# A nanobody against a halobacterial penicillinase repressor

Target, the penicillinase repressor from Halobacteria (possibly one domain of it): MTMRDQIWNAALEQLVAKGKFKAAEVMDELDLSERQRQTVRRTLRQLEEQGWLSRESKQSGIWRLGKKGRMLLNVSEDTIDESRE

Starting nanobody: QVQLVESGGGLVQAGGSLRLSCAASRRLDGIAYTAWFRQAPGKEREFVAKIFGAGNGPTYGDSVKGRFTISRDNAEYLVYLQMDSLKPEDTAVYYCAATRSIFAGGSPDDYDYWGQGTQVTVSS

Computed backbone of the complex, before any changes:
């Protein structure tokens, strides 16, 4: 399983559980060091560009399920509810 | 405790058809791929078909392409495998599998959730 696959799986677990995540939470779940932070951030940005993830702005540290994920994955409205904090 | 459950297996003559169904014991959020695998006696599990998300992009193993069709009923959250032009070589236990990974391919190791299997026997 590649690093990209691991990052996606960890992100989706957080999205299903809480509706959102921060990069640090993915790093903690995968036991990644600060050395790998830029790789994680680059991967999240690539997933965002492909439509799987989204942020309110490029400055936001809060990631949510993107439009492609909402349309193509079988996810309940409760899972994607942005009012979940 | 989510379990996938296959149904629709049985005995059929060569040239015949069967339709397999796959249901989850409860809804699984975020499933990216649902797939069918099969295992004949003494062989490894073989990829049969997969379907993405709400029914996009079905992919088939070479040995079943053109004869089998995977589909999804989004209202019922069911995945089907329509098997036409069945051959004795299609005799196997058929397994439903699912994963949240958007990168899953045809390897059994890519799938997290599995059914117990349903027997399909094609007589000559």
């Amino acid at each position: 399983m590649t690093m990209r696959d691991q990052i996606w799986n960890a992100a989706l677990e957080q999205l299903v559980a809480k509706g959102k995540f921060k990069a640090a939470e993915v790093m903690d779940e995968l036991d990644l060091s600060e050395r790998q932070r830029q790789t994680v951030r680059r991967t999240l940005r690539q997933l965002e560009e492909q439509g799987w993830l989204s942020r309110e702005s490029k400055q936001s540290g809060i990631w949510r399920l993107g439009k492609k994920g909402r349309m193509l994955l079988n996810v309940s409205e409760d899972t994607i509810d942005e009012s979940r904090e | 405790q989510v379990q996938l459950v296959e149904s629709g297996g049985g005995l059929v003559q060569a040239g015949g058809s069967l339709r397999l169904s796959c249901a989850a014991s409860r809804r699984l959020d975020g499933i990216a791929y649902t797939a069918w695998f099969r295992q004949a006696p003494g062989k490894e599990r073989e990829f049969v078909a997969k379907i993405f998300g709400a029914g996009n992009g079905p992919t088939y193993g070479d040995s079943v392409k053109g004869r089998f069709t995977i589909s999804r009923d989004n209202a019922e959250y069911l995945v089907y495998l329509q098997m036409d032009s069945l051959k004795p070589e299609d005799t196997a236990v058929y397994y439903c599998a699912a994963t949240r990974s958007i990168f899953a391919g045809g390897s059994p190791d890519d799938y997290d959730y599995w059914g117990q299997g349903t027997q399909v026997t094609v007589s000559s």

The site on the target combined helical residues, among them Arg4, Asp5, Trp8, Leu12, Val16, Leu47 and Leu72, with loop residues Trp52 and Leu73 through Ser76. Numbering is sequential along each chain and follows no antibody scheme.

All structures and outcomes here were computed; none was measured.

## 1. Alanine 54 to serine

Put simply, changing alanine 54 to serine made the binder stick far more tightly in the prediction. The starting nanobody had no reliable placement on the target. Now Ser54, in CDR2, hydrogen-bonded to the backbone of target Met71 and Leu72, rested against Leu72 and shared a main-chain hydrogen bond with it. The added hydroxyl probably anchored the loop as alanine's methyl could not. This variant became the working design.

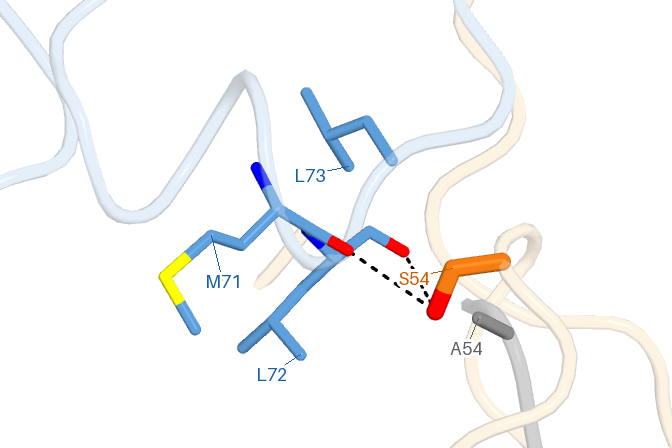
Alanine 54 (gray) to serine (orange), with target Met71, Leu72 and Leu73 in blue. These views use one predicted model apiece and draw its polar contacts as dashes; some don't hold up in repeat predictions, and the text doesn't count them.

## 2. Phenylalanine 52 to leucine

With phenylalanine 52 changed to leucine, the nanobody was predicted to bind worse. The CDR2 ring had lain against target Trp52 and Leu72, whereas leucine reached only Leu72. Binder Leu28 and Ser54 also lost their hydrogen bonds to target Asn74 and Met71, respectively. Leucine was apparently too small to span this patch, and phenylalanine stayed.

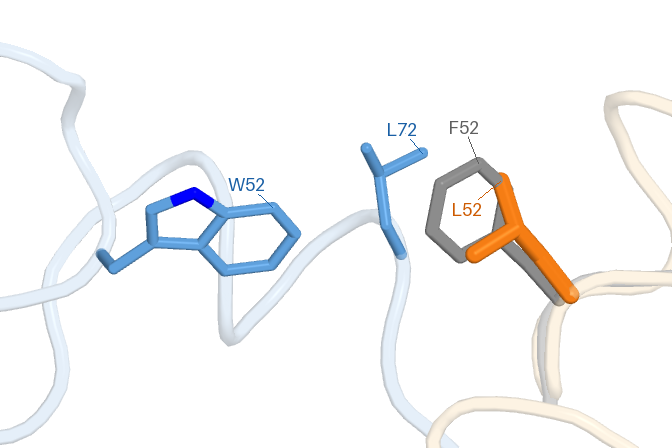
Phenylalanine 52 to leucine, beside target Trp52 and Leu72.

## 3. Asparagine 56 to glycine and arginine 100 to asparagine

Built into the working design together, asparagine 56 to glycine and arginine 100 to asparagine greatly loosened predicted binding, leaving no dependable pose. Asn56, in CDR2, had only grazed target Met71 and Leu72. Arg100, in CDR3, had packed against target Leu12 and hydrogen-bonded through its backbone to Trp8. That made arginine the likelier loss, although the replacements were never separated. Neither was kept.

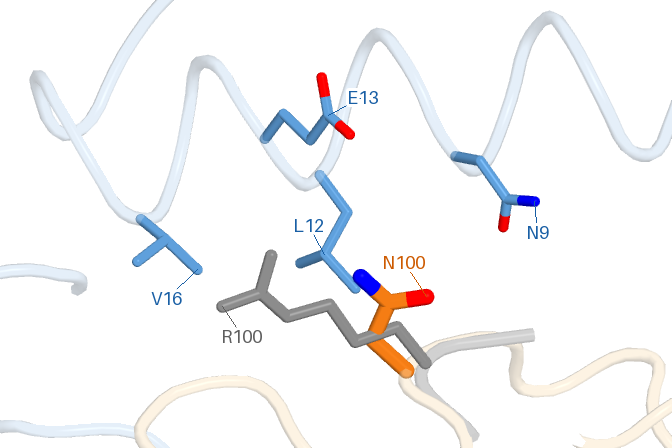
Arginine 100 to asparagine, overlaid on the earlier pose near target Asn9, Leu12, Glu13 and Val16.

## 4. Phenylalanine 103 to tyrosine

Phenylalanine 103 to tyrosine appeared highly detrimental to modelled binding and was dropped. The CDR3 ring had nestled against target Arg4, Asp5 and Trp8, but the variant could not be placed confidently. Tyrosine adds only a hydroxyl, suggesting that a polar ring tip was costly to bury here.

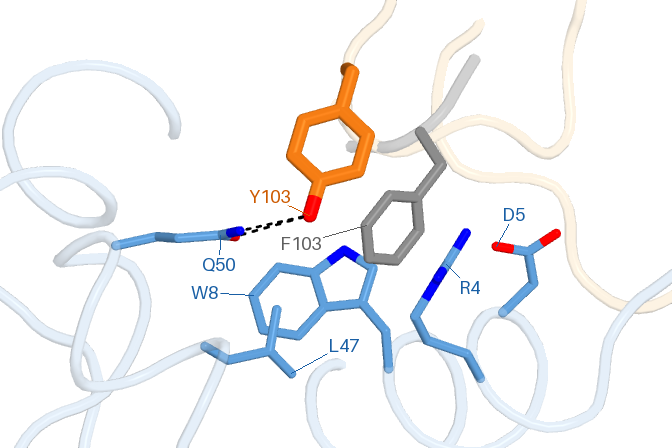
Phenylalanine 103 to tyrosine, among target Arg4, Asp5, Trp8 and Leu47.

## 5. Isoleucine 102 to methionine

In short, isoleucine 102 to methionine was expected to make the binder hold far less tightly. Ile102, in CDR3, had contacted target Trp8 and Trp52; with methionine, no convincing complex emerged. A compact, branched side chain may have fitted these rings better than a long, flexible one. Isoleucine was retained.

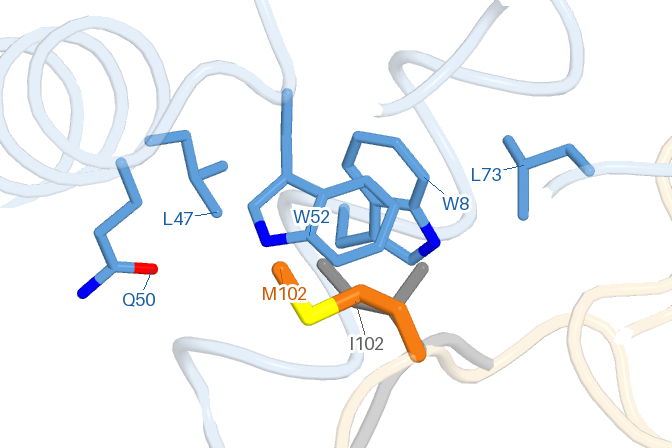
Isoleucine 102 to methionine, near target Trp8, Leu47 and Trp52.

## 6. Isoleucine 31 to phenylalanine

Isoleucine 31 to phenylalanine gave a poorer predicted binder and was set aside. Ile31, in CDR1, had shared a main-chain hydrogen bond with target Asn74, while phenylalanine merely brushed Leu73 and Asn74. Binder Leu28 also lost its bond to target Asn74, and binder Asp29 lost its packing against target Val16 and a bond to Ser76. The bulkier ring probably displaced the loop.

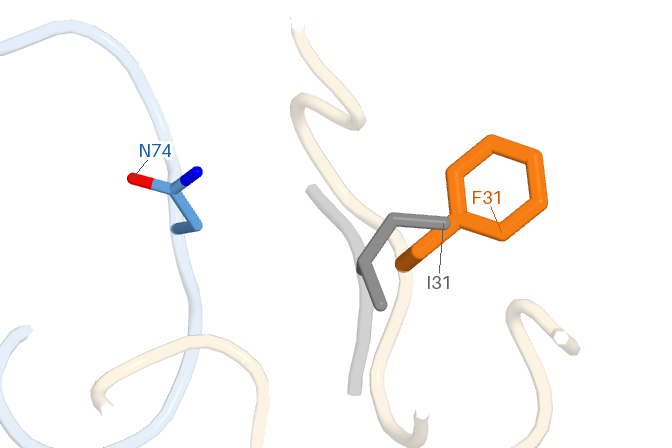
Isoleucine 31 to phenylalanine, beside target Asn74.

## 7. Isoleucine 31 to serine

Introduced into the working design, isoleucine 31 to serine sharply weakened computed binding and left the pose uncertain. Serine could in principle make the same main-chain bond to target Asn74, so that contact did not explain the result. Isoleucine, which stayed, may have helped shape CDR1.

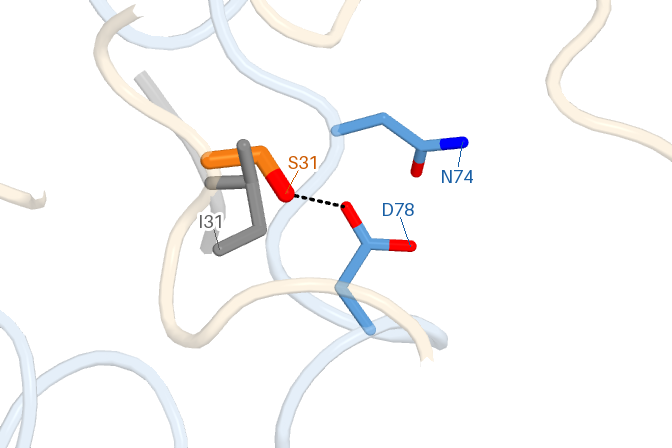
Isoleucine 31 to serine, with target Asn74 and Asp78.

## 8. Glycine 30 to asparagine

Glycine 30 to asparagine looked very harmful to predicted binding and was discarded. Gly30, in CDR1, had also paired its backbone with that of target Asn74, but the variant found no settled position. A polar amide may have been ill suited to the nearby hydrophobic target residues Leu12, Val16 and Val75.

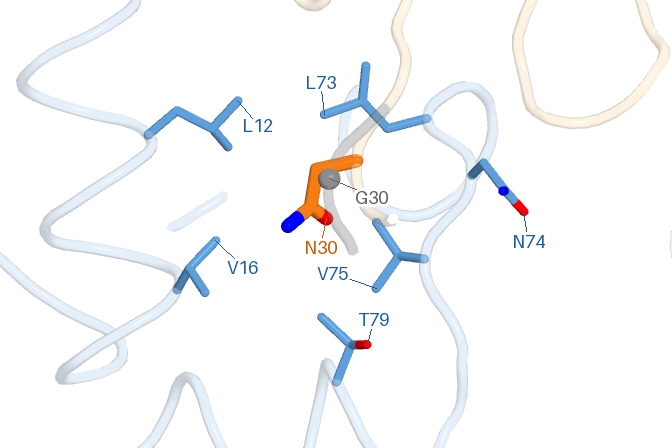
Glycine 30 to asparagine, near target Leu12, Val16, Asn74 and Val75.

## 9. Phenylalanine 103 to aspartate

Simply stated, phenylalanine 103 to aspartate made the modelled binder stick far less tightly, with no trustworthy pose. The replacement removed the ring that had met target Arg4, Asp5 and Trp8, and probably brought a negative charge close to Asp5. The working design was unchanged.

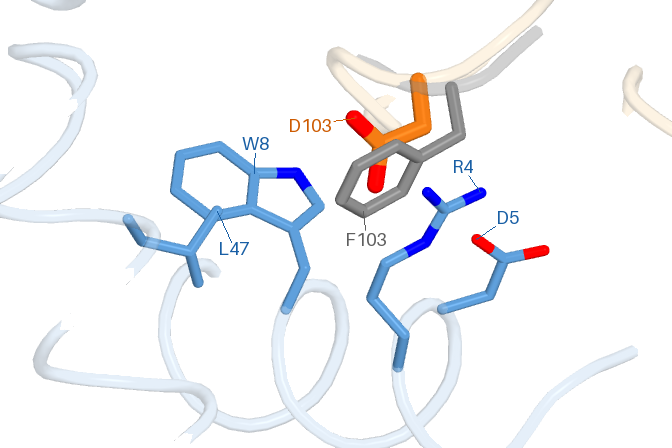
Phenylalanine 103 to aspartate, overlaid on the earlier pose with target Arg4, Asp5, Trp8 and Leu47.

## 10. Aspartate 29 to serine

With aspartate 29 changed to serine, the nanobody was computed to bind worse. This CDR1 aspartate had touched target Val16, Val75 and Ser76, and hydrogen-bonded to Thr79 and to both the backbone and side chain of Ser76. Serine made only glancing contacts, and the bonds from binder Gly30 and Ile31 to target Asn74 rearranged. One short hydroxyl apparently could not replace a carboxylate that accepted several hydrogen bonds, so aspartate remained.

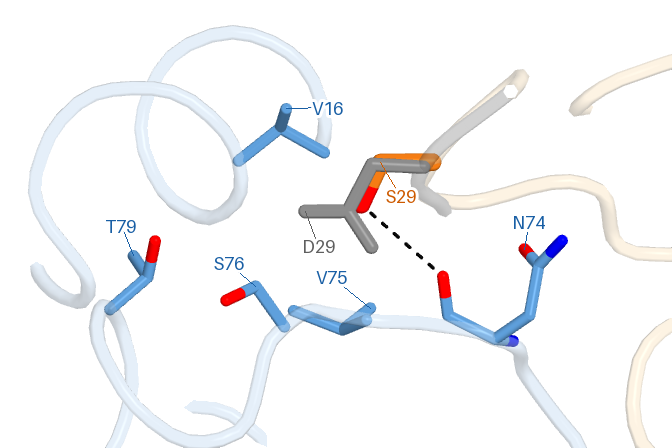
Aspartate 29 to serine, beside target Val16, Val75, Ser76 and Thr79.

## 11. Serine 101 to threonine

Engineered into the working design, serine 101 to threonine greatly loosened predicted binding and was not kept. Ser101, in CDR3, had skimmed target Asp5, Trp8 and Asn9. Threonine packed against Asp5 and hydrogen-bonded to Asn9, but binder Asp29 lost bonds to target Ser76 and Thr79. The extra methyl may have shifted the nanobody, gaining local contacts at the expense of CDR1.

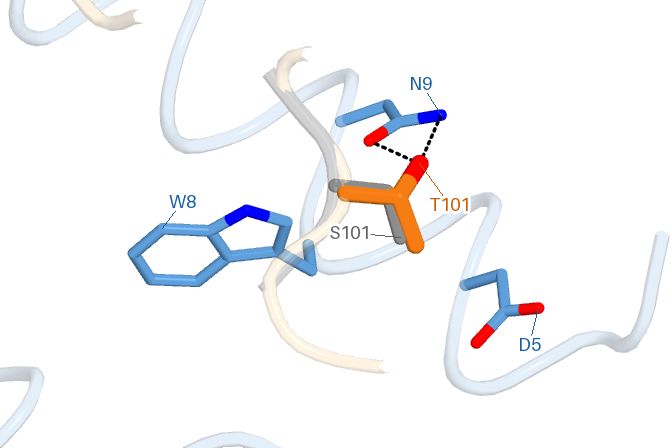
Serine 101 to threonine, with target Asp5, Trp8 and Asn9.

## 12. Arginine 27 to serine

Arginine 27 to serine appeared strongly detrimental to computed binding, and no reliable complex formed. Arg27, in CDR1, had scarcely reached target Ser76, so its contacts did not explain so large an effect. Arginine stayed.

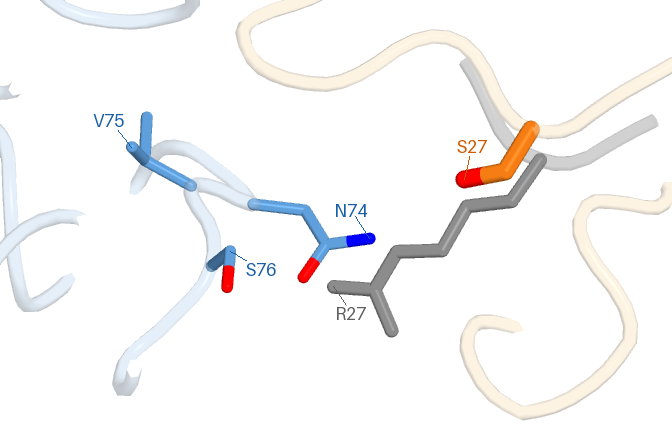
Arginine 27 to serine, near target Asn74, Val75 and Ser76.

## 13. Phenylalanine 52 to tryptophan

Put simply, phenylalanine 52 to tryptophan was predicted to make the binder stick more tightly. The new ring met the same target residues, Trp52 and Leu72, although binder Leu28 lost its backbone bond to target Asn74. The order of tryptophan, phenylalanine and leucine suggested that a broader aromatic face covered this patch better. The variant became the working design.

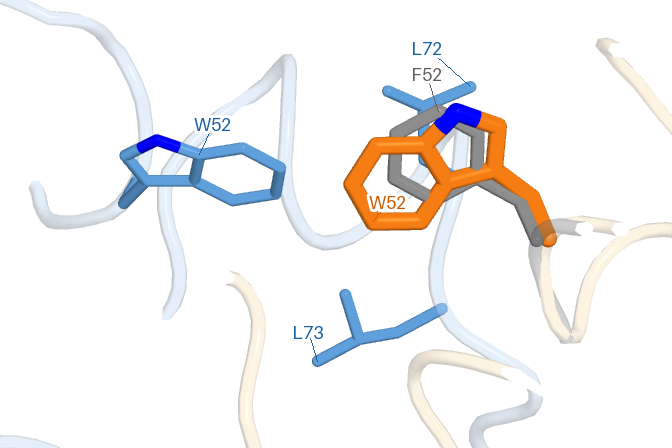
Phenylalanine 52 to tryptophan, beside target Trp52, Leu72 and Leu73.

## 14. Glycine 30 to proline

Glycine 30 to proline yielded a nanobody expected to bind worse. Proline packed against target Leu12, Val16 and Val75, but the main-chain bond to Asn74 disappeared, plausibly because proline has no amide hydrogen. Binder Asp29 also lost its packing against target Val16 and Val75 and its bond to the Ser76 backbone. A new hydrogen bond from binder Ser101 to target Asp5 evidently did not compensate, and proline was dropped.

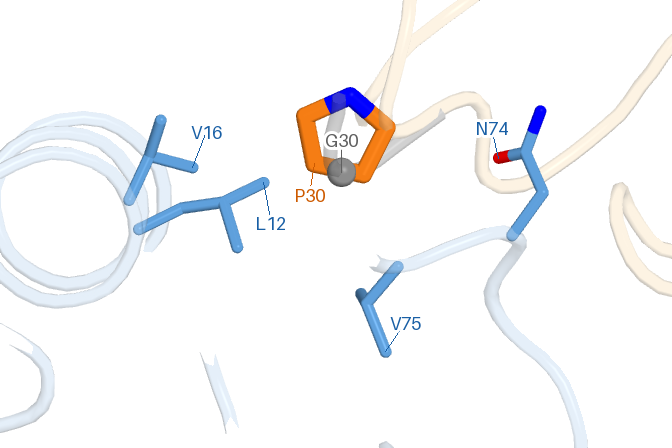
Glycine 30 to proline, among target Leu12, Val16, Asn74 and Val75.

## 15. Glycine 30 to leucine and phenylalanine 103 to tryptophan

Built into the working design together, glycine 30 to leucine and phenylalanine 103 to tryptophan tightened predicted binding, and both were carried forward. Leu30 preserved glycine's main-chain bond to target Asn74 and added another backbone bond to it. Its side chain lay against target Leu12, Leu15, Val16, Leu73, Val75 and Thr79. Trp103 kept the contacts with target Arg4, Asp5 and Trp8 and extended to Leu47.

Elsewhere, binder Leu28 and Ile31 gained backbone bonds to target Asn74, and binder Arg100 formed a salt bridge with target Glu13. Binder Asp29 lost its packing against target Val16, and binder Arg72 its bond to target Asn74. Both larger side chains plausibly filled hydrophobic space, but neither could be credited alone.

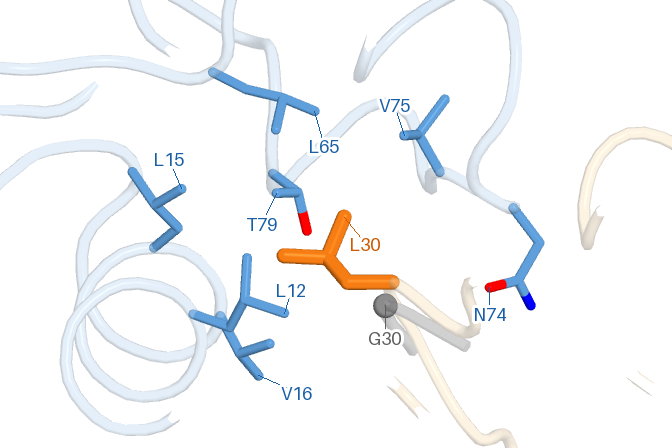
Glycine 30 to leucine, among target Leu12, Leu15, Val16, Asn74, Val75 and Thr79.

## 16. Tryptophan 103 to tyrosine

Tryptophan 103 to tyrosine appeared very damaging to modelled binding and was rejected. Tyrosine still met target Arg4, Asp5 and Trp8 but no longer reached Leu47. Since tyrosine had also fared far worse than phenylalanine in round 4, its hydroxyl probably mattered as well as its shorter reach.

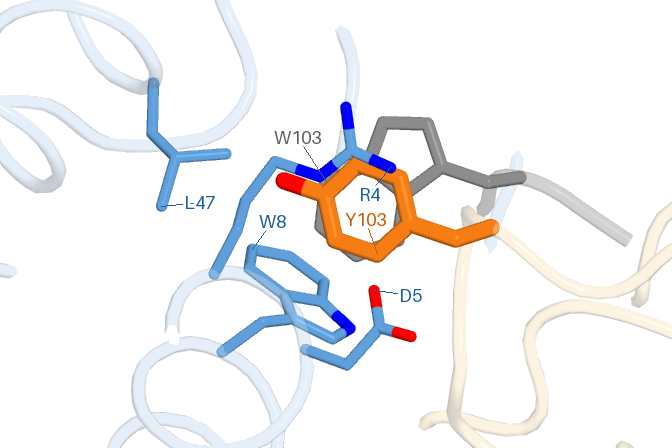
Tryptophan 103 to tyrosine, with target Arg4, Asp5, Trp8 and Leu47.

## The final design and what the target favored

The best design came from round 15 and carried Leu30, Trp52, Ser54 and Trp103. It had a confidently modelled interface and was predicted to bind far better than the starting nanobody.

Final sequence: QVQLVESGGGLVQAGGSLRLSCAASRRLDLIAYTAWFRQAPGKEREFVAKIWGSGNGPTYGDSVKGRFTISRDNAEYLVYLQMDSLKPEDTAVYYCAATRSIWAGGSPDDYDYWGQGTQVTVSS

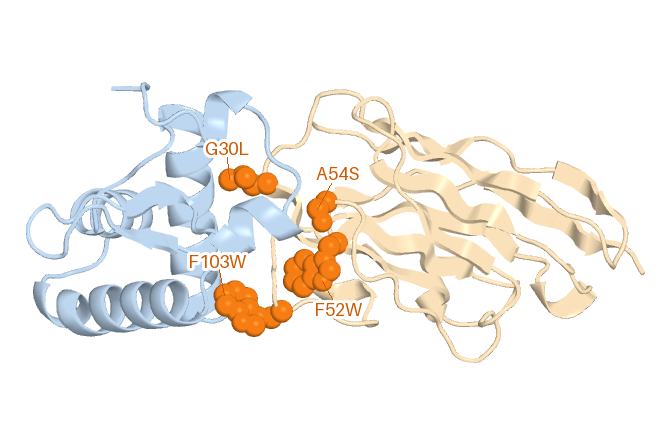
The final complex, with the target pale blue, the binder pale orange and the side chains that differ from the start as orange spheres.

In CDR1, the predictions favored a backbone able to hydrogen-bond with target Asn74, a carboxylate at position 29 for target Ser76 and Thr79, and isoleucine at 31. Leucine at 30, introduced only alongside Trp103, combined hydrophobic packing with that backbone bonding. In CDR2, they favored a broad aromatic ring at 52 and a small hydroxyl at 54 for the backbone of target Met71 and Leu72. In CDR3, they favored isoleucine at 102 and tryptophan or phenylalanine at 103, both against target Trp8, and probably arginine at 100.

The predictions argued against asparagine or proline at binder position 30, phenylalanine or serine at 31, leucine at 52, methionine at 102, and tyrosine or aspartate at 103. They also favored keeping binder Arg27 and Ser101, where light contact with the target did not make the replacements harmless.